Target sequence, an acyl carrier protein from Actinomycetes: MTIRTEVRRFVDLGPLPSEDDNSEEGDAAFDSLEQALHAIERPINDAEAALLSGSFGADGCFGLAWTLLHLIETAPTHLPLTEPTASANPWIRRLWLRQQNALADS

Starting binder sequence, a 79-residue minibinder: SVRELFRQLRRAARRALEEEREKAMNELEEKGEGLSFEERLAIAAAIESFFRGLAKEAEAILEEEKKKAEAIEEANGGQ

The two are predicted to dock like this:
Amino acid sequence: MTIRTEVRRFVDLGPLPSEDDNSEEGDAAFDSLEQALHAIERPINDAEAALLSGSFGADGCFGLAWTLLHLIETAPTHLPLTEPTASANPWIRRLWLRQQNALADS
Amino acid sequence: SVRELFRQLRRAARRALEEEREKAMNELEEKGEGLSFEERLAIAAAIESFFRGLAKEAEAILEEEKKKAEAIEEANGGQ
């Protein structure tokens, strides 16, 4: 499976910054990540979803975490396949819970 | 400074919009019983699109007002 350039560009900008990062550098990082995230066309493949799953930050990042979560959900395999550990990023747990709710409805 | 004030206003606006988006997403999760996964995904995408549009509009307004305020600041500082 291939990782598209726009996906790699977003991932290379680093994980989403915290909302608590009240610096001009943090604002610039947010602006760059927001632009790069929205440049990724849906759907994505499973290799891209696995890579993107590492980009969640400490919090919702002013809503970008929701955008990232929904992008990951467009992949054919709905990751994660197993319940995340208690120490996993809360957004990974949210992704898993949404997947579990979907299976319950099918 | 004007620049710092508007930077904080942008952050405050983003935080307020995130709070409302989170409420909307939680409402979908709590009251989405009976919806298929595809339907819930479509509604979540609509929520995302709506709040992204509001955020873009808020950013545009704040940037325009920041430019006006910076022009006044520069005129006073150019004395």

The site on the target runs from an acidic stretch between Glu19 and Glu34, across a surface bearing Phe62, Trp66 and His70, to a helix carrying Arg94, Arg98 and Asp105. The binder meets it with two helices. All structures and effects here come from computation, not from experiment.

Each step makes one or more substitutions in the binder and is compared with the baseline, the best design up to that point.

## Step 1: R7M and R11A

Q: Binder Arg7 and Arg11, on helix 1, both form salt bridges with target Asp27 and hydrogen bonds to the loop around Asn22. What's the verdict on R7M plus R11A?

A: Unfavourable, with weaker predicted binding. Met7 rests against target Glu24, while Ala11 only grazes target Asn22 and Phe62. Binder Arg10 and Arg14 take over pairing with Asp27, but apparently cannot make up for the lost hydrogen bonds. This step cannot apportion the loss between the substitutions.

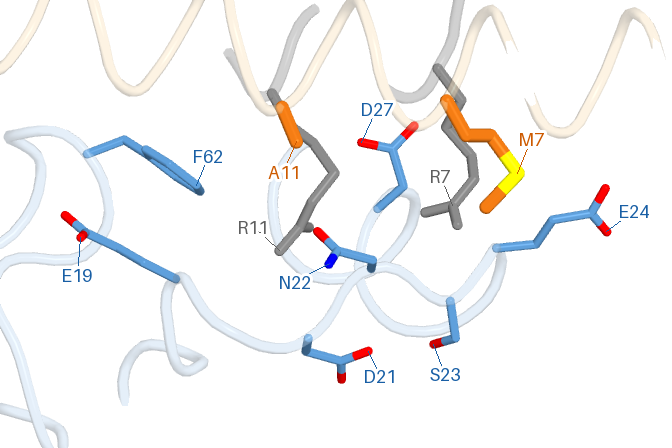
R7M and R11A near target Asn22, Glu24 and Asp27, with old side chains gray, new ones orange and target residues blue. These views use one predicted model apiece and draw its polar contacts as dashes; only those that persist from model to model count as bonds in the text.

## Step 2: A44Y

Q: Binder Ala44, on helix 2, lies against target His70. Should A44Y be considered a downgrade from the baseline?

A: No, it is predicted to be essentially a lateral move. The tyrosine keeps that contact and hydrogen-bonds to target Arg98. The contacts don't explain why the extra reach brings no gain, and alanine stays.

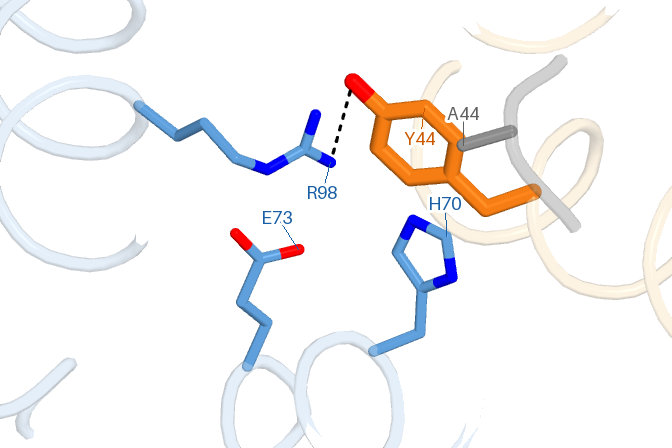
A44Y with target His70, Glu73 and Arg98.

## Step 3: R52Y

Q: Binder Arg52, on helix 2, touches and hydrogen-bonds to target His38. Does R52Y raise binding?

A: It does in the model, and R52Y enters the baseline. The tyrosine gives up the hydrogen bond and lies against target Glu34 and His38, while binder Lys56 gains a salt bridge to that glutamate. A flat ring may cover this patch better than a flexible arginine.

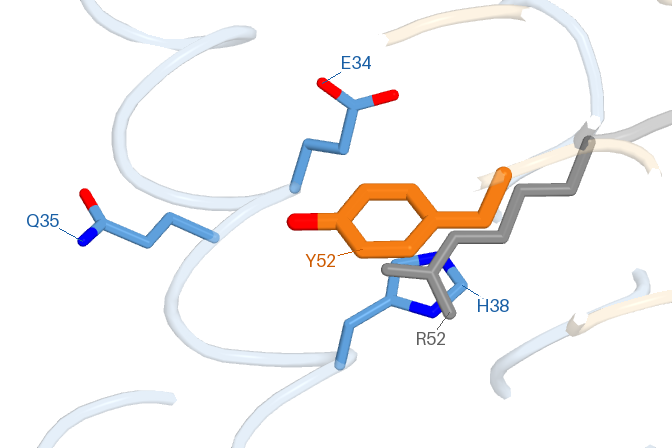
R52Y with target Glu34, Gln35 and His38.

## Step 4: A55G

Q: Binder Ala55, on helix 2, just brushes target Glu34. Is the A55G variant worse at binding than the baseline?

A: No, their predicted binding is comparable. Glycine makes no lasting target contact, suggesting that the lost methyl group contributes little. The baseline keeps alanine.

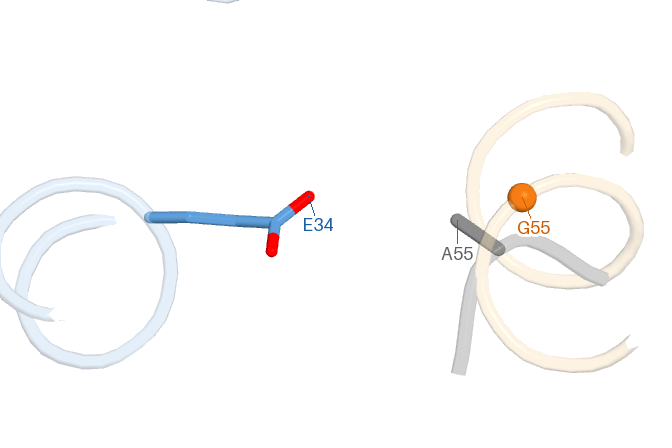
A55G beside target Glu34.

## Step 5: F37Y

Q: Binder Phe37, on helix 2, sits against target Glu73, His78 and Ala102. Is the effect of F37Y on affinity enhancing, neutral or detrimental?

A: Neutral, as computed. The ring still meets target His78 and Ala102, though no longer Glu73. The added hydroxyl finds no hydrogen-bond partner on the target, which may be why it adds nothing. Phenylalanine remains.

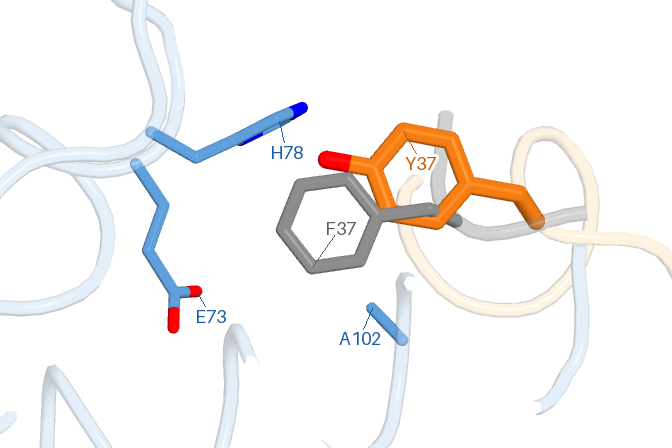
F37Y with target Glu73, His78 and Ala102.

## Step 6: R21Q and E33K

Q: Binder Arg21, on helix 1, contacts target Gly63, while binder Glu33, in the connecting loop, has no stable target contact. What's the verdict on R21Q plus E33K?

A: Favourable: predicted binding improves, and both are carried forward. Gln21 lightly touches target Gly63 and Trp66, and Lys33 just reaches target Asp105. Binder Arg14 also shifts its salt bridge from target Asp31 to Glu34. A smaller side chain near the tryptophan might help, as might a positive charge near the aspartate, but neither is tested alone.

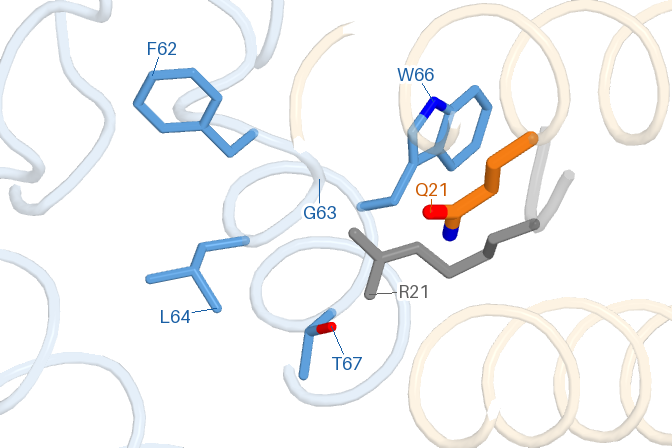
R21Q with target Phe62, Gly63, Trp66 and Thr67.

## Step 7: E22T

Q: Binder Glu22, on helix 1, touches and hydrogen-bonds to target Trp66 and forms a salt bridge with target Arg94. Should we count E22T as a downgrade?

A: No, it is a predicted upgrade and joins the baseline. Threonine keeps both interactions with the tryptophan but loses the salt bridge. A plausible reading is that an uncharged side chain sits more comfortably beside this ring, since it costs less to shield from water.

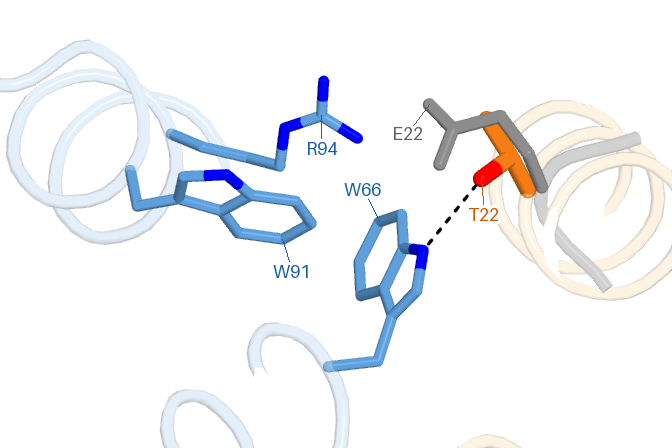
E22T with target Trp66, Trp91 and Arg94.

## Step 8: K67E

Q: Binder Lys67, on helix 2, makes no sustained contact with the target. Can you say whether K67E raises binding?

A: It doesn't; modelled binding is flat. The glutamate also stays clear of the target, so the charge reversal is probably too distant to matter. It is not kept.

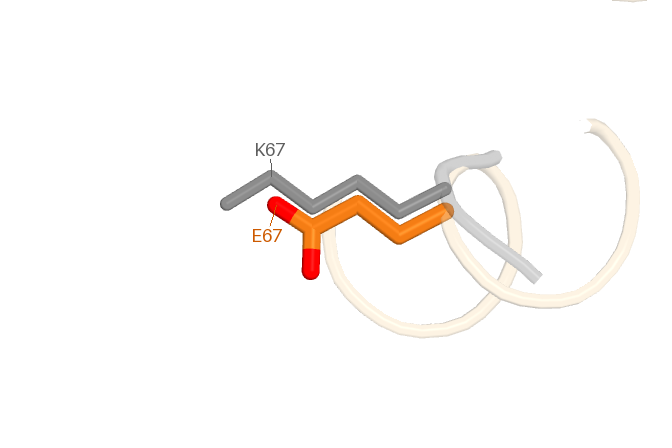
K67E, with no target residue near enough to be drawn.

## Step 9: E48R

Q: Binder Glu48, on helix 2, forms a salt bridge with target Arg42, hydrogen-bonds to target Thr67 and leans on target His70. Does the E48R variant bind worse than the baseline?

A: Yes, it is predicted to be worse. The arginine still touches Thr67 and His70, but loses the hydrogen bond and puts a positive charge beside Arg42. Turning attraction into repulsion is the likely cost.

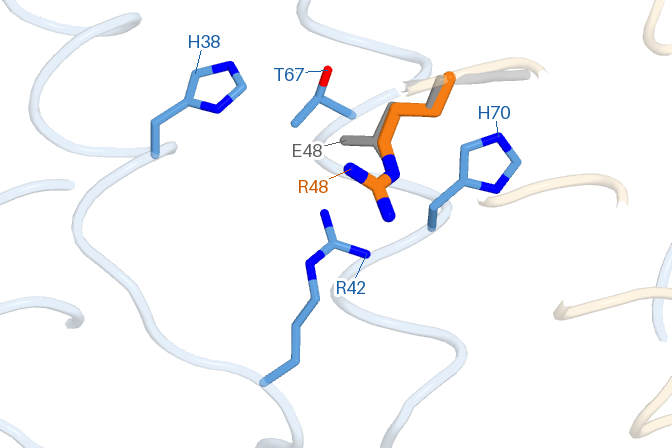
E48R with target His38, Arg42, Thr67 and His70.

## Step 10: Q8I

Q: Binder Gln8, on helix 1, hydrogen-bonds to target Asn22. How would you classify Q8I: enhancing, neutral or detrimental?

A: Detrimental to computed affinity. Isoleucine has no polar side-chain group and loses touch with the target. Neighbouring binder Arg7 also loses its hydrogen bond to the Asn22 side chain, so the glutamine may help organise a shared network.

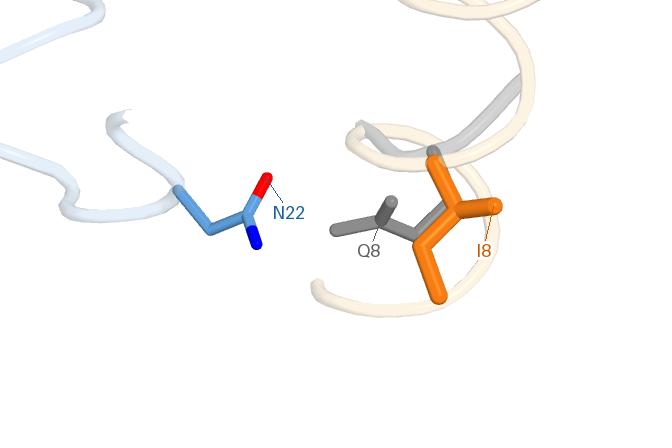
Q8I beside target Asn22.

## Step 11: R7Q

Q: Binder Arg7 hydrogen-bonds to the target backbone at Asn22 and Ser23 and pairs with target Asp27. What's the verdict on R7Q?

A: Unfavourable, with weaker binding expected. Glutamine only skims target Glu24 and Asp27, and binder Gln8 loses its hydrogen bond too. Shorter and uncharged, glutamine seems unable to engage the loop, and it cannot form the salt bridge.

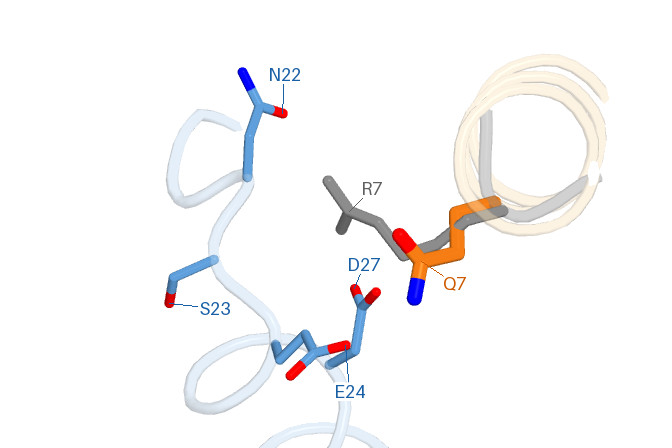
R7Q with target Asn22, Ser23, Glu24 and Asp27.

## Step 12: E48A

Q: Binder Glu48 engages target Arg42, Thr67 and His70. Is trimming it with E48A a downgrade from the baseline?

A: No, the prediction is essentially a lateral move. Alanine retains only a glancing contact with His70, so the salt bridge and hydrogen bond appear to bring little net benefit. This points to the arginine itself as the trouble in step 9. Glutamate stays in the baseline.

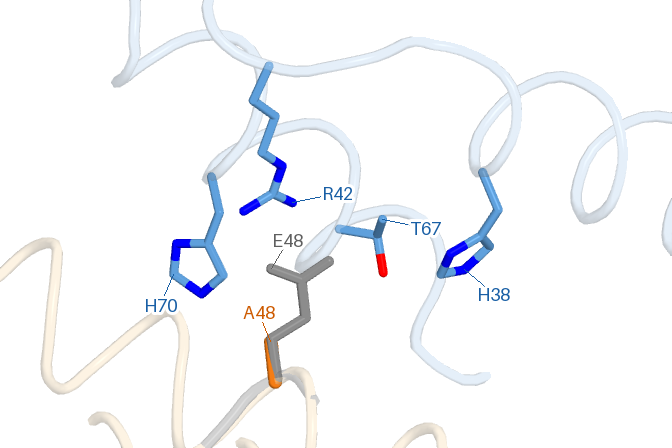
E48A with target His38, Arg42, Thr67 and His70.

## Step 13: E48P

Q: The same binder glutamate reaches target Arg42, Thr67 and His70 from within helix 2. Does E48P raise binding?

A: It doesn't; it lowers predicted binding. Proline touches only His70. Since alanine gives up the same polar contacts without penalty, the likely cause is the backbone: proline lacks the amide hydrogen that a helix uses for bonding and may distort it.

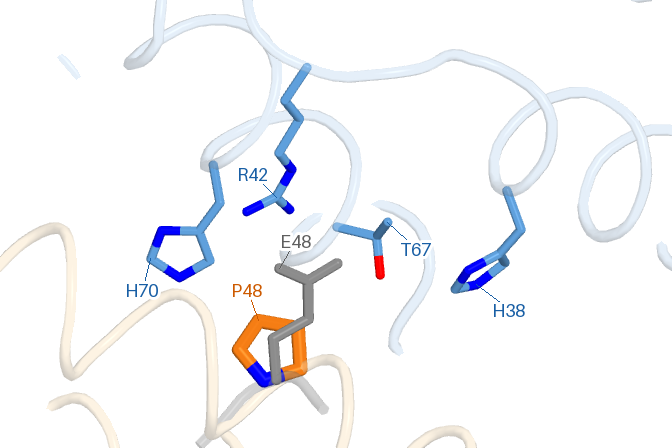
E48P with target His38, Arg42, Thr67 and His70.

## Step 14: K33H

Q: Lys33, in the binder's loop, now rests against target Asp105. Is the K33H variant worse at binding than the baseline?

A: No, they're comparable in the model. Histidine keeps the contact and adds a hydrogen bond to the aspartate, perhaps offsetting the loss of lysine's full positive charge. Lysine is retained.

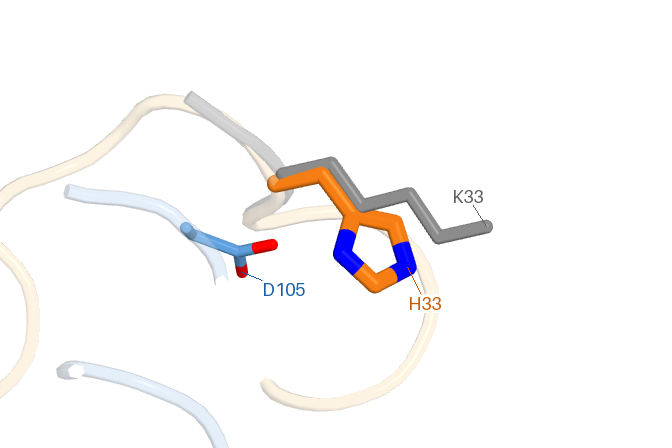
K33H beside target Asp105.

## Step 15: R11F

Q: Binder Arg11 hydrogen-bonds to target Asn22 and the backbone of Glu19 and Asp21, pairs with target Asp27 and touches target Phe62. Is R11F enhancing, neutral or detrimental?

A: Strongly detrimental, with far weaker predicted binding. Phenylalanine still lies against Asn22 and Phe62, but every hydrogen bond and the salt bridge from this side chain disappear. Binder Glu18 and Thr22 lose some packing as well. A nonpolar ring appears to be a poor answer to this cluster of oxygen atoms.

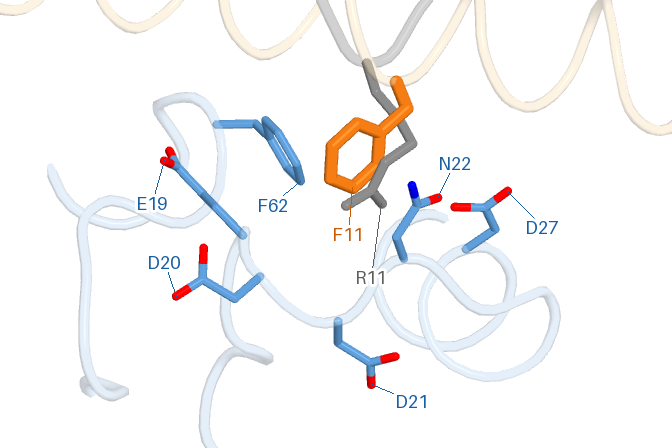
R11F with target Glu19, Asp21, Asn22, Asp27 and Phe62.

## Step 16: R7K

Q: Binder Arg7 links target Asp27 with the Asn22 side chain and the backbone of Asn22 and Ser23. What's the verdict on R7K?

A: Unfavourable: computed binding weakens. Lysine preserves the salt bridge and the bond to the Asn22 backbone, but drops the other hydrogen bonds. Charge alone seems insufficient here, probably because arginine's broad guanidinium group can reach more of these partners at once.

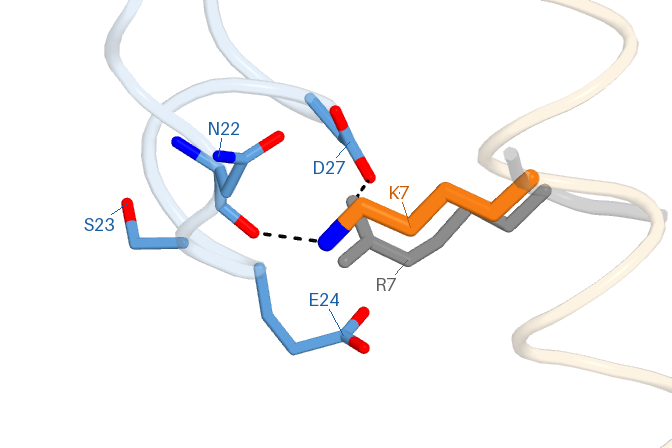
R7K with target Asn22, Ser23, Glu24 and Asp27.

## Step 17: A45I

Q: Binder Ala45, on helix 2, has no persistent target contact. Should A45I be considered a downgrade?

A: No, it is a predicted upgrade and becomes the baseline. Isoleucine reaches target Arg42 and His70, and nearby binder Leu41 gains contacts with target His70 and Thr74. The larger nonpolar side chain probably fills space that alanine leaves open, extending the packed face of the helix.

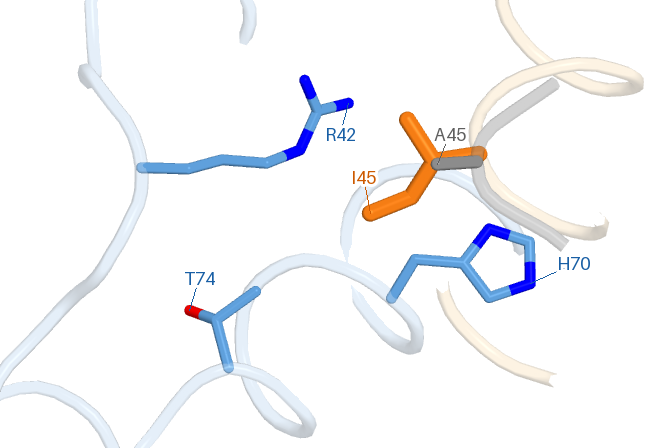
A45I with target Arg42, His70 and Thr74.

## Step 18: T22F

Q: Binder Thr22 lies against target Trp66 and hydrogen-bonds to it. Can you say whether T22F raises binding?

A: It doesn't; predicted binding is flat, so threonine stays. Phenylalanine loses the hydrogen bond but contacts both Trp66 and Trp91 of the target. The trade seems even, consistent with this position accepting quite different uncharged side chains.

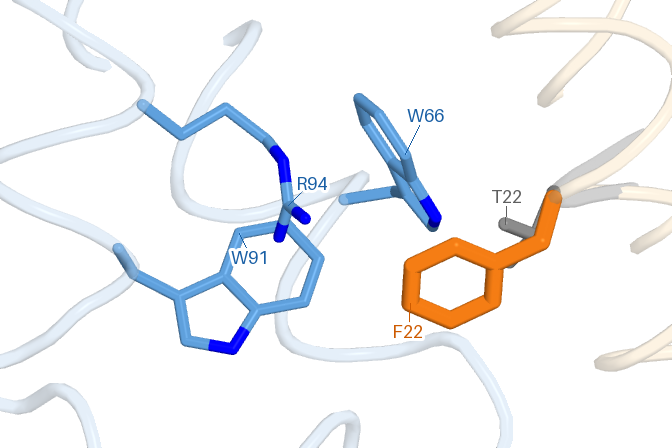
T22F with target Trp66, Trp91 and Arg94.

## What the target wants

The best design overall carries R21Q, E22T, E33K, A45I and R52Y: SVRELFRQLRRAARRALEEEQTKAMNELEEKGKGLSFEERLAIAIAIESFFYGLAKEAEAILEEEKKKAEAIEEANGGQ

Its interface is modelled with confidence, and its predicted binding is far better than that of the starting binder.

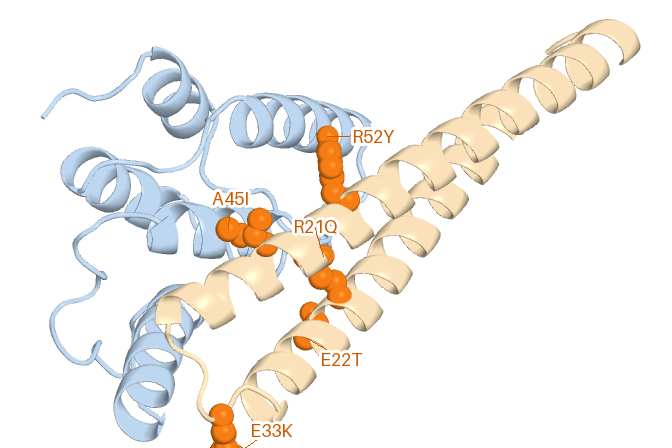
The whole final complex, with the target pale blue, the binder pale orange and side chains that differ from the start as orange spheres.

At the target's acidic loop and Asp27, the predictions favour arginine at binder positions 7 and 11, supported by Gln8. The arginines supply both positive charge and hydrogen bonds to the target backbone. Beside target Trp66, an uncharged residue is preferred at binder position 22, either threonine or phenylalanine. Binder Gln21 and Lys33 are favoured as a pair, with histidine serving about as well at 33.

On helix 2, the predictions favour packing: isoleucine at 45 against target Arg42 and His70, and tyrosine at 52 against target Glu34 and His38. Binder position 37 accepts phenylalanine or tyrosine, and 48 accepts glutamate or alanine, while the substitutions tried at 44, 55 and 67 make little predicted difference.

The predictions argue against replacing binder Arg7, even with lysine, against nonpolar side chains at 8 or 11, and against placing arginine or proline at 48, which faces target Arg42 from within a helix.